Side-chain changes in a minibinder against a Lysobacter peptidase C39 domain

The surface considered here belongs to a peptidase C39 domain-containing protein from Lysobacter. It is built from several loops and a short stretch of helix, and it is rich in arginine, with acidic, small polar and nonpolar residues in between. The binder that covers it is a helical minibinder of 92 residues.

Target sequence: MIRRKTQLDSTGCGLACVAMLGHIGYAQARSLARQLGIVPKTSDELSGGAIRRRRKAYYTSANELARMLRLLGARPGRERMLERADALDSDGILGINPNPRDGSWHWVVYIHDADGGYVLDPNPRVRSERRTDLRRMRCRSFLPVAVRVE

Starting binder sequence: GEAERRRRERRELAERPVDDAAEDIKEDFPISERARFLRELGSDMQEYSEDFLDDGEDDNGALQENISQALYKQAEIAAAEYVAAGGSHHHQ

Modelled complex:
């Protein structure tokens, strides 16, 4: 059973998803990322055509998430673009709510269940252990992941 | 008041991810390393929180700062546990 874990870095949603599917803590996922050369990335915020602020962010690509998951014994598939979450037929990491201002998006874990799919959202501001409001999520992409059953 | 209630809510939001991290660290790291790792993580979170603009928004910087402070408290607890188990206290 995959348990919800919440992110510590405000941009660390991908690391939290790896922690959930890889059955490790967030801090260990952060350490694994560093070992793989996956480090905080500078993002720019533009205002009036000029860089207003640079900040470090733990944005992660699907390829980076897949690299971490393979080392943890999971079997990630190929990322695909996605418009709706309610058509998914496997577990994985779902990208939602892309932000056109800085090009970021939010990673969550999608669990495919006989009773319907739900999301484990690593954002600590989300009170629900399982989100089922899939229609309210603007989907970007999906990385399917098979995990070992124990 | 309202401001006091919102401050309490932000503290409570920070508690869960920090409590989860503290429990995970017991499984992931030996007792001699836990305080150092928690302190380093708290320092990283504090540095990161300084990147948020203070514009009266709903508090990403404040939440990140609360997470940092909660991590420092957990580091103190882990250090005390290590000393109680016969270990040497590591200084930063």
């Amino acid at each position: 059973m995959i348990r919800r874990k919440t992110q510590l870095d405000s941009t660390g949603c991908g690391l939290a998803c790896v922690a959930m599917l890889g059955h490790i803590g967030y801090a260990q996922a952060r350490s694994l990322a560093r070992q793989l050369g996956i480090v905080p990335k500078t993002s720019d915020e533009l205002s009036g055509g000029a860089i207003r602020r640079r900040r470090k962010a733990y944005y992660t690509s699907a390829n980076e998430l897949a690299r971490m998951l393979r080392l943890l014994g999971a079997r990630p598939g190929r990322e695909r673009m996605l418009e709706r979450a309610d058509a998914l037929d496997s577990d994985g990491i779902l990208g939602i709510n892309p932000n056109p201002r800085d090009g970021s998006w939010h990673w969550v874990v999608y669990i495919h269940d006989a009773d319907g799919g739900y999301v484990l959202d690593p954002n600590p501001r989300v009170r629900s252990e399982r989100r089922t409001d899939l229609r309210r999520m603007r989907c970007r992409s999906f990385l399917p992941v098979a995990v070992r059953v124990e | 008041g309202e401001a006091e209630r919102r401050r309490r809510e932000r503290r409570e939001l920070a508690e869960r991810p920090v409590d989860d991290a503290a429990e995970d660290i017991k499984e992931d790291f030996p007792i001699s390393e836990r305080a150092r790792f928690l302190r380093e993580l708290g320092s990283d979170m504090q540095e990161y929180s300084e990147d948020f603009l203070d514009d009266g928004e709903d508090d990403n910087g404040a939440l990140q700062e609360n997470i940092s402070q909660a991590l420092y408290k957990q580091a103190e607890i882990a250090a005390a546990e290590y000393v109680a188990a016969g270990g040497s206290h590591h200084h930063q």

All structures and binding effects described below are computed predictions, and none has been measured. Each variant carries one mutation in the binder and is compared with the parent sequence, meaning the best design up to that point. The starting design has no reliably predicted position on the target.

1. With N60Y, in helix 3, the predicted association of the binder with the target seems to hold. A small amide gives way to a large aromatic ring, but neither version can be placed on the target with confidence, so there are no contacts to compare. The starting design remains the parent sequence.

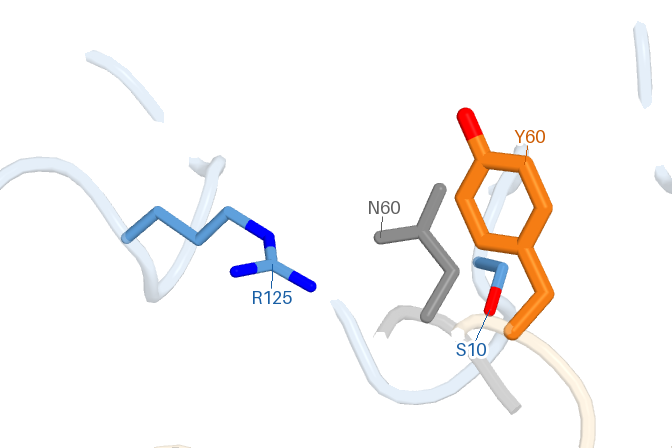
N60Y with target S10 and R125, showing the old side chain in gray, the new one in orange and the target's residues in blue. Only one of the repeated predictions is pictured each time, with dashes for its possible hydrogen bonds; the text follows the consensus of the predictions, so the two can differ.

2. E50Y, in helix 2, is evaluated for its effect on binding, and the prediction is unfavorable. Losing a negative charge may be a disadvantage against so basic a surface, although without a dependable model of either complex this is conjecture. The binder keeps E50.

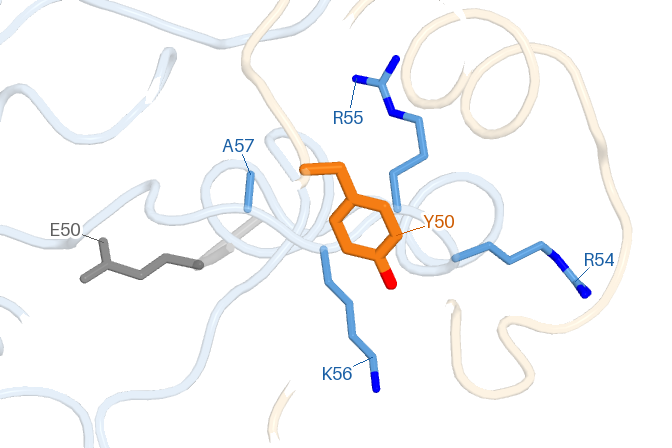
E50Y with target R54, R55, K56 and A57, the old binder superimposed on the new pose.

3. Following Y48D, also in helix 2, the binder is predicted to bind the target more weakly. An aromatic ring is replaced by a short acidic side chain, so added negative charge is evidently not enough in itself. The placement is uncertain before and after, leaving no contacts to explain the result, and Y48 stays.

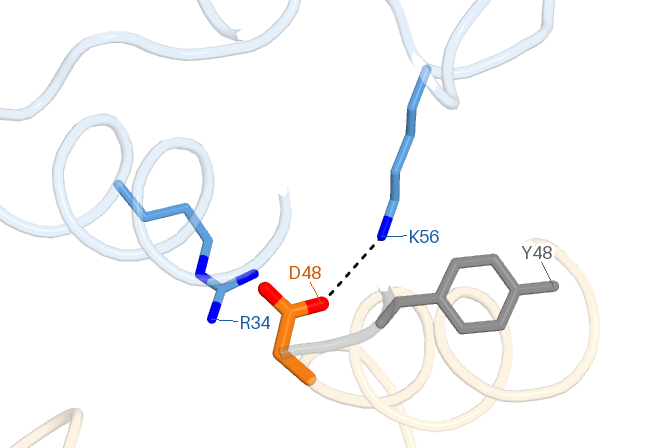
Y48D with target R34 and K56, the old binder superimposed on the new pose.

4. Once L63F is made in helix 3, the modelled interaction with the target is strengthened. The binder now takes up a well-defined position, with F63 resting against target loop residues P124 and R125. An aromatic ring offers a broad face to both proline and arginine, which plausibly helps to settle the complex. L63F is carried forward.

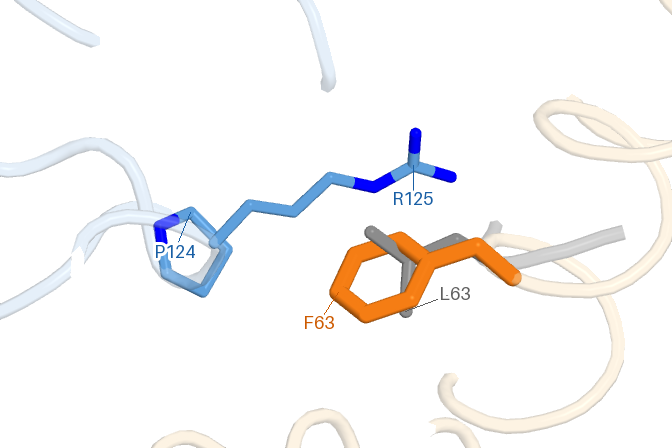
L63F with target P124 and R125.

5. Computed against the new parent sequence, D54W is strongly negative for binding. D54, in helix 2, has no persistent partner on the target, yet with tryptophan there the binder loses its defined position. Direct contacts do not account for this; the lost charge or a disturbance within the binder might. D54 is retained.

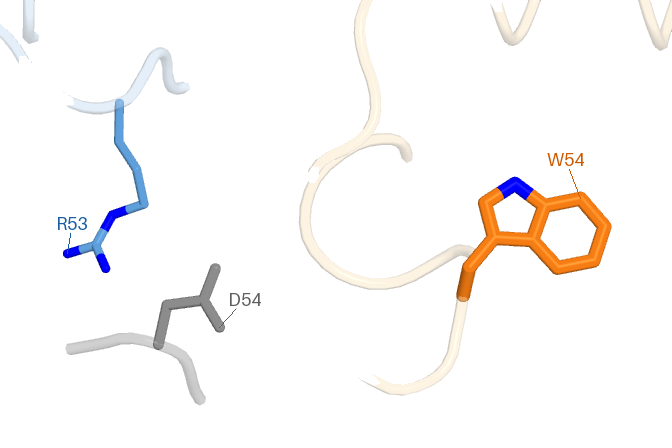
D54W with target R53, the variant superimposed on the parent's pose.

6. The V18L variant, built from the parent sequence, is predicted to be the weaker binder. V18, in helix 1, grazes target L8, whereas the longer leucine makes no lasting contact with the target. Elsewhere, binder A21 replaces P17 against target L8, binder Y48 meets target P40, and binder F63 parts from target R125. The extra bulk appears to shift the fit unfavorably, and V18 stays.

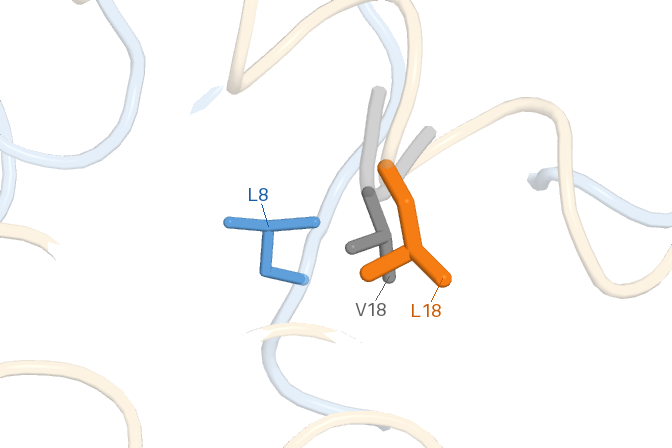
V18L with target L8.

7. With Q64D, the predicted association seems to deteriorate sharply. Q64, in helix 3, lightly contacts target L8 and S10, and the aspartate variant can no longer be placed reliably. Aspartate is shorter, lacks the amide's hydrogen-bond donor and would bring a negative charge toward target D9, any of which could be responsible. The mutation is dropped.

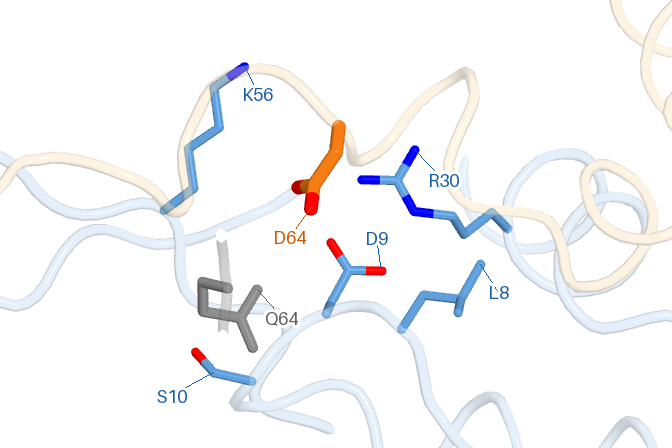
Q64D with target L8, D9, S10, R30 and K56, the variant superimposed on the parent's pose.

8. M45I is evaluated next, and the computed effect on binding is highly unfavorable. M45, in helix 2, lies against target L8 and D9; with isoleucine, no dependable arrangement of the complex emerges. Both residues are hydrophobic, so shape is the likely issue. A long, flexible methionine can follow a loop surface in a way that a β-branched side chain may not. M45 is kept.

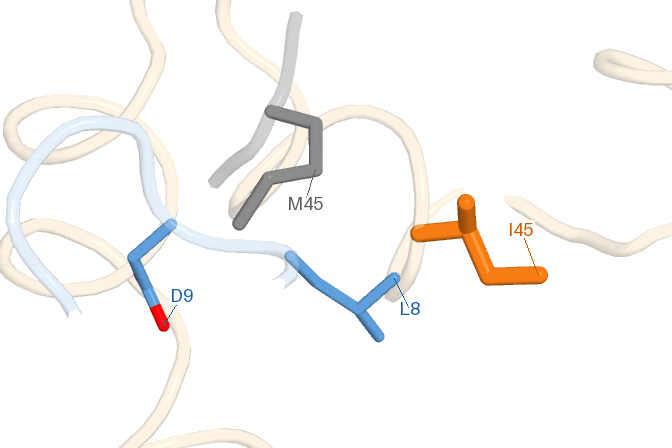
M45I with target L8 and D9, the variant superimposed on the parent's pose.

9. Following M45G, the binder is expected to bind far more weakly. The side chain that covers target L8 and D9 is removed altogether, and the binder's position again becomes uncertain. Glycine also tends to destabilize helices. Taken with the isoleucine result, this suggests that the site needs the reach and packing of methionine, which stays in place.

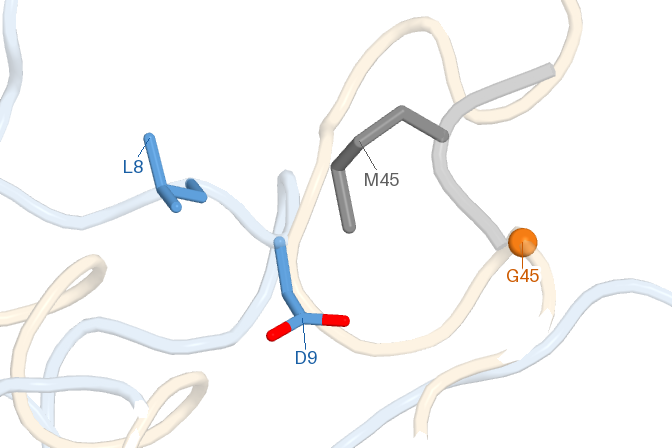
M45G with target L8 and D9, the variant superimposed on the parent's pose.

10. Once Y48N is made, the modelled interaction is undermined. In the parent sequence, Y48 sits against target D9 and K56, while asparagine only brushes target D9 and R30. Binder D44 gains a salt bridge to target R34, but binder F63 loses its contact with target R125. The short amide seems to give up the ring's packing without an adequate replacement, and it is not adopted.

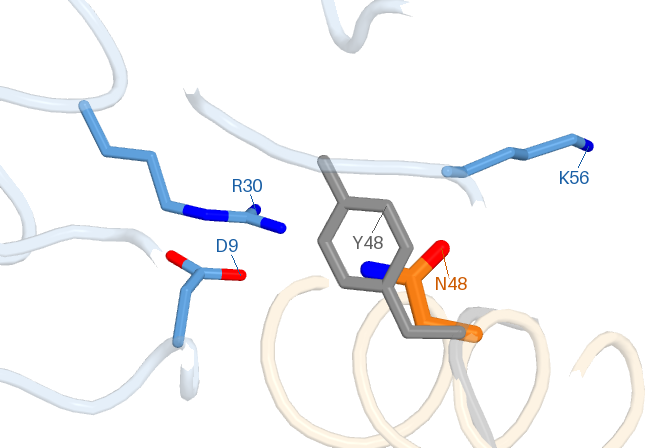
Y48N with target D9, R30 and K56, the old binder superimposed on the new pose.

11. The Y48E variant, built from the same parent sequence, is predicted to be the stronger binder by a wide margin. In place of the ring's contacts with target D9 and K56, glutamate nestles against target S10 and hydrogen bonds to both its backbone and its side chain. Binder D59 also gains a salt bridge to target R125, and binder Q64 a hydrogen bond to the backbone of target L8. These gains apparently outweigh the nearby like charge of target D9. Glutamate probably reaches a site that the shorter aspartate and asparagine cannot, though aspartate was tested only before L63F. Y48E joins the parent sequence.

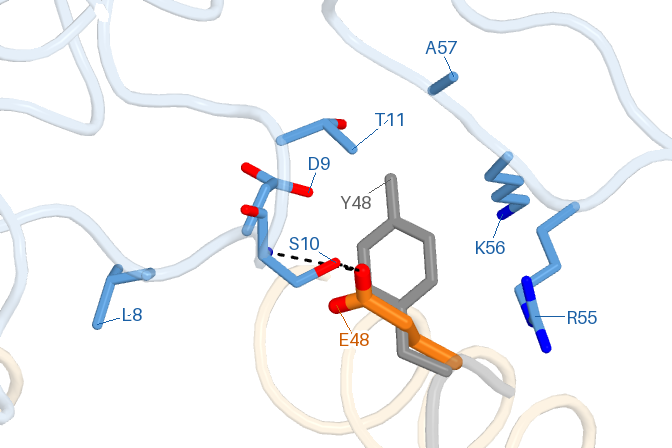
Y48E with target L8, D9, S10, T11, R55, K56 and A57.

12. Computed against this updated parent sequence, L13W is flat for binding. L13, in helix 1, leans on target R125. Tryptophan instead lies against target R127 and hydrogen bonds to the backbone of target P124, while binder E48 picks up contact with target D9. One set of contacts seems to be traded for another of similar worth, so L13 remains.

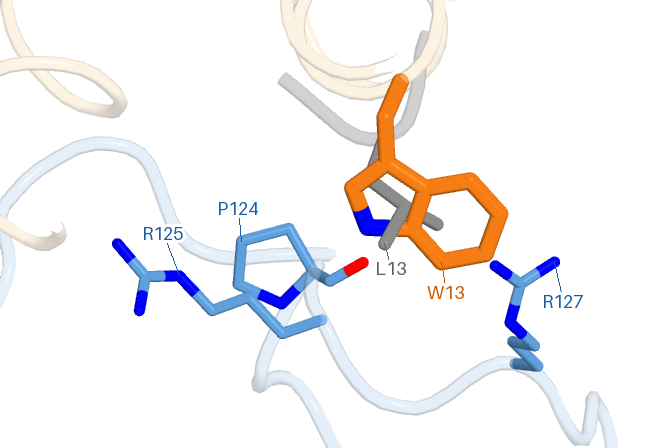
L13W with target P124, R125 and R127.

13. With F37V, in helix 2, the predicted association seems to improve. F37 has no consistent contact with the target, and valine only just reaches target A27. Meanwhile, target R55 loses both its packing with binder F52 and its salt bridge with binder E57. The contacts do not explain the gain, although removing a bulky ring might let the helices settle better. F37V is carried forward.

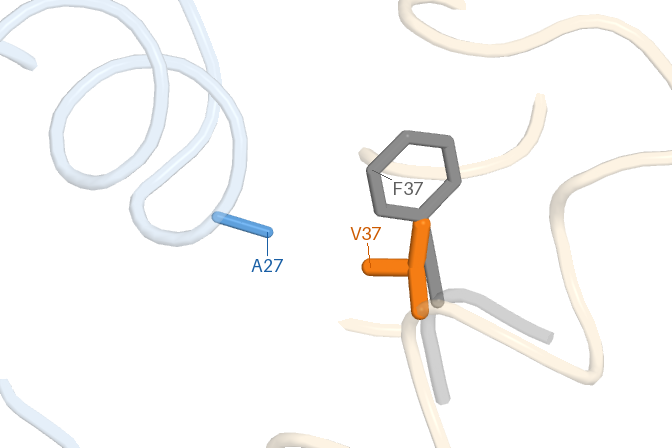
F37V with target A27.

14. D28E, in helix 1, is evaluated for its effect on binding, and the prediction is neutral. Either acid hydrogen bonds to the backbone of target G25 and rests against target Q28, so the extra methylene appears to be accommodated without benefit. Binder L13 gains contact with target R125, to no evident effect. The parent sequence keeps D28.

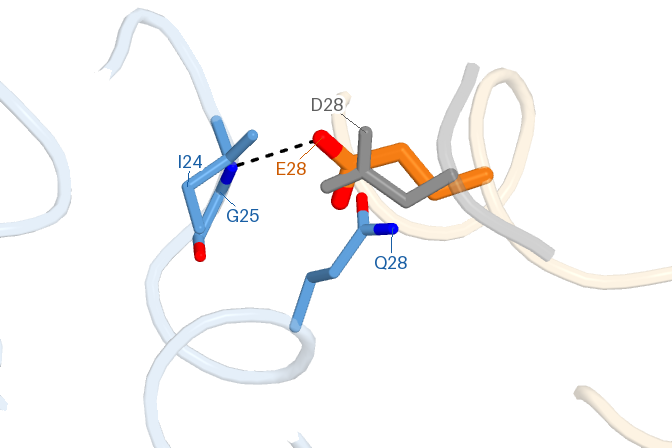
D28E with target I24, G25 and Q28.

15. Following F63L, which restores the starting residue, the binder is predicted to bind about as strongly as before. Leucine keeps the contact with target R125 but not that with target P124. Binder L13 also meets target R125, and binder P17 moves from target P124 to target T6. The ring that helped in variant 4 seems less important now, perhaps because the later mutations secure the binder by other means. With no advantage to reverting, F63 stays.

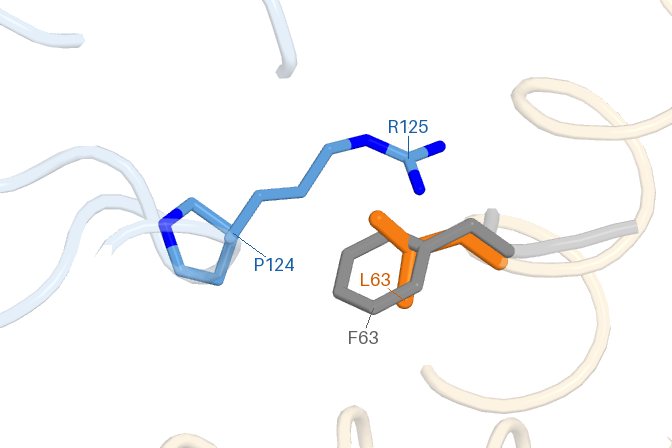
F63L with target P124 and R125.

The best design overall is variant 13, which carries F37V/Y48E/L63F. It is predicted to bind far better than the starting design, and its interface is modelled with confidence.

Final binder sequence: GEAERRRRERRELAERPVDDAAEDIKEDFPISERARVLRELGSDMQEESEDFLDDGEDDNGAFQENISQALYKQAEIAAAEYVAAGGSHHHQ

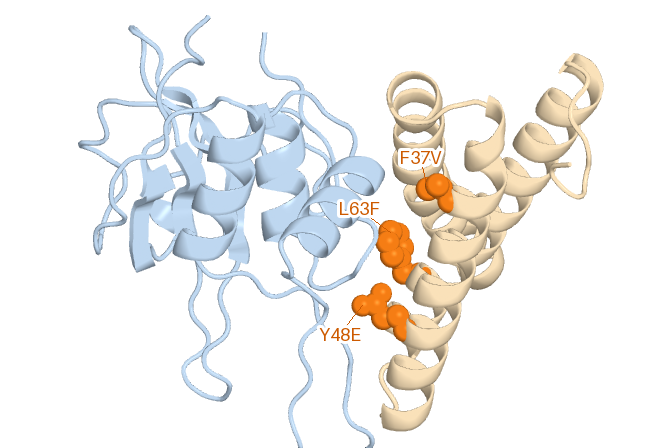
The whole final complex, with the target in pale blue, the binder in pale orange and the side chains of F37V/Y48E/L63F as orange spheres.

For this target, the predictions favor a binder that grips the loop from L8 to S10 with both nonpolar and polar side chains. Binder L41, M45 and I67 gather around target L8, with methionine strongly preferred to isoleucine or glycine at position 45. Glutamate at binder position 48 and glutamine at 64 supply hydrogen bonds to the same loop, and binder F52 lies against target S10. Target P124 and R125 form a second anchor, met by binder P17, D59, N60 and F63. Phenylalanine at 63 helps a poorly anchored binder, while leucine serves about as well in the final background. On the target's helix, binder I25 and F29 cover A27, and a small valine is preferred to phenylalanine at nearby binder position 37.

Around these patches, the modelled interface pairs binder acids with target bases: D24 with R3 and K5, E40 with R34, D44 with R30, and D55 with R52 and R55. Binder R16 makes the opposite pairing with target E129, and either acid suits binder position 28. The predictions argue against short polar side chains at binder position 48, aspartate at 64, leucine at 18, and the aromatic replacements tested for E50 and D54. Larger rings at binder positions 13 and 60 bring no predicted gain in the backgrounds tested, so side-chain reach and shape appear to count for more than bulk.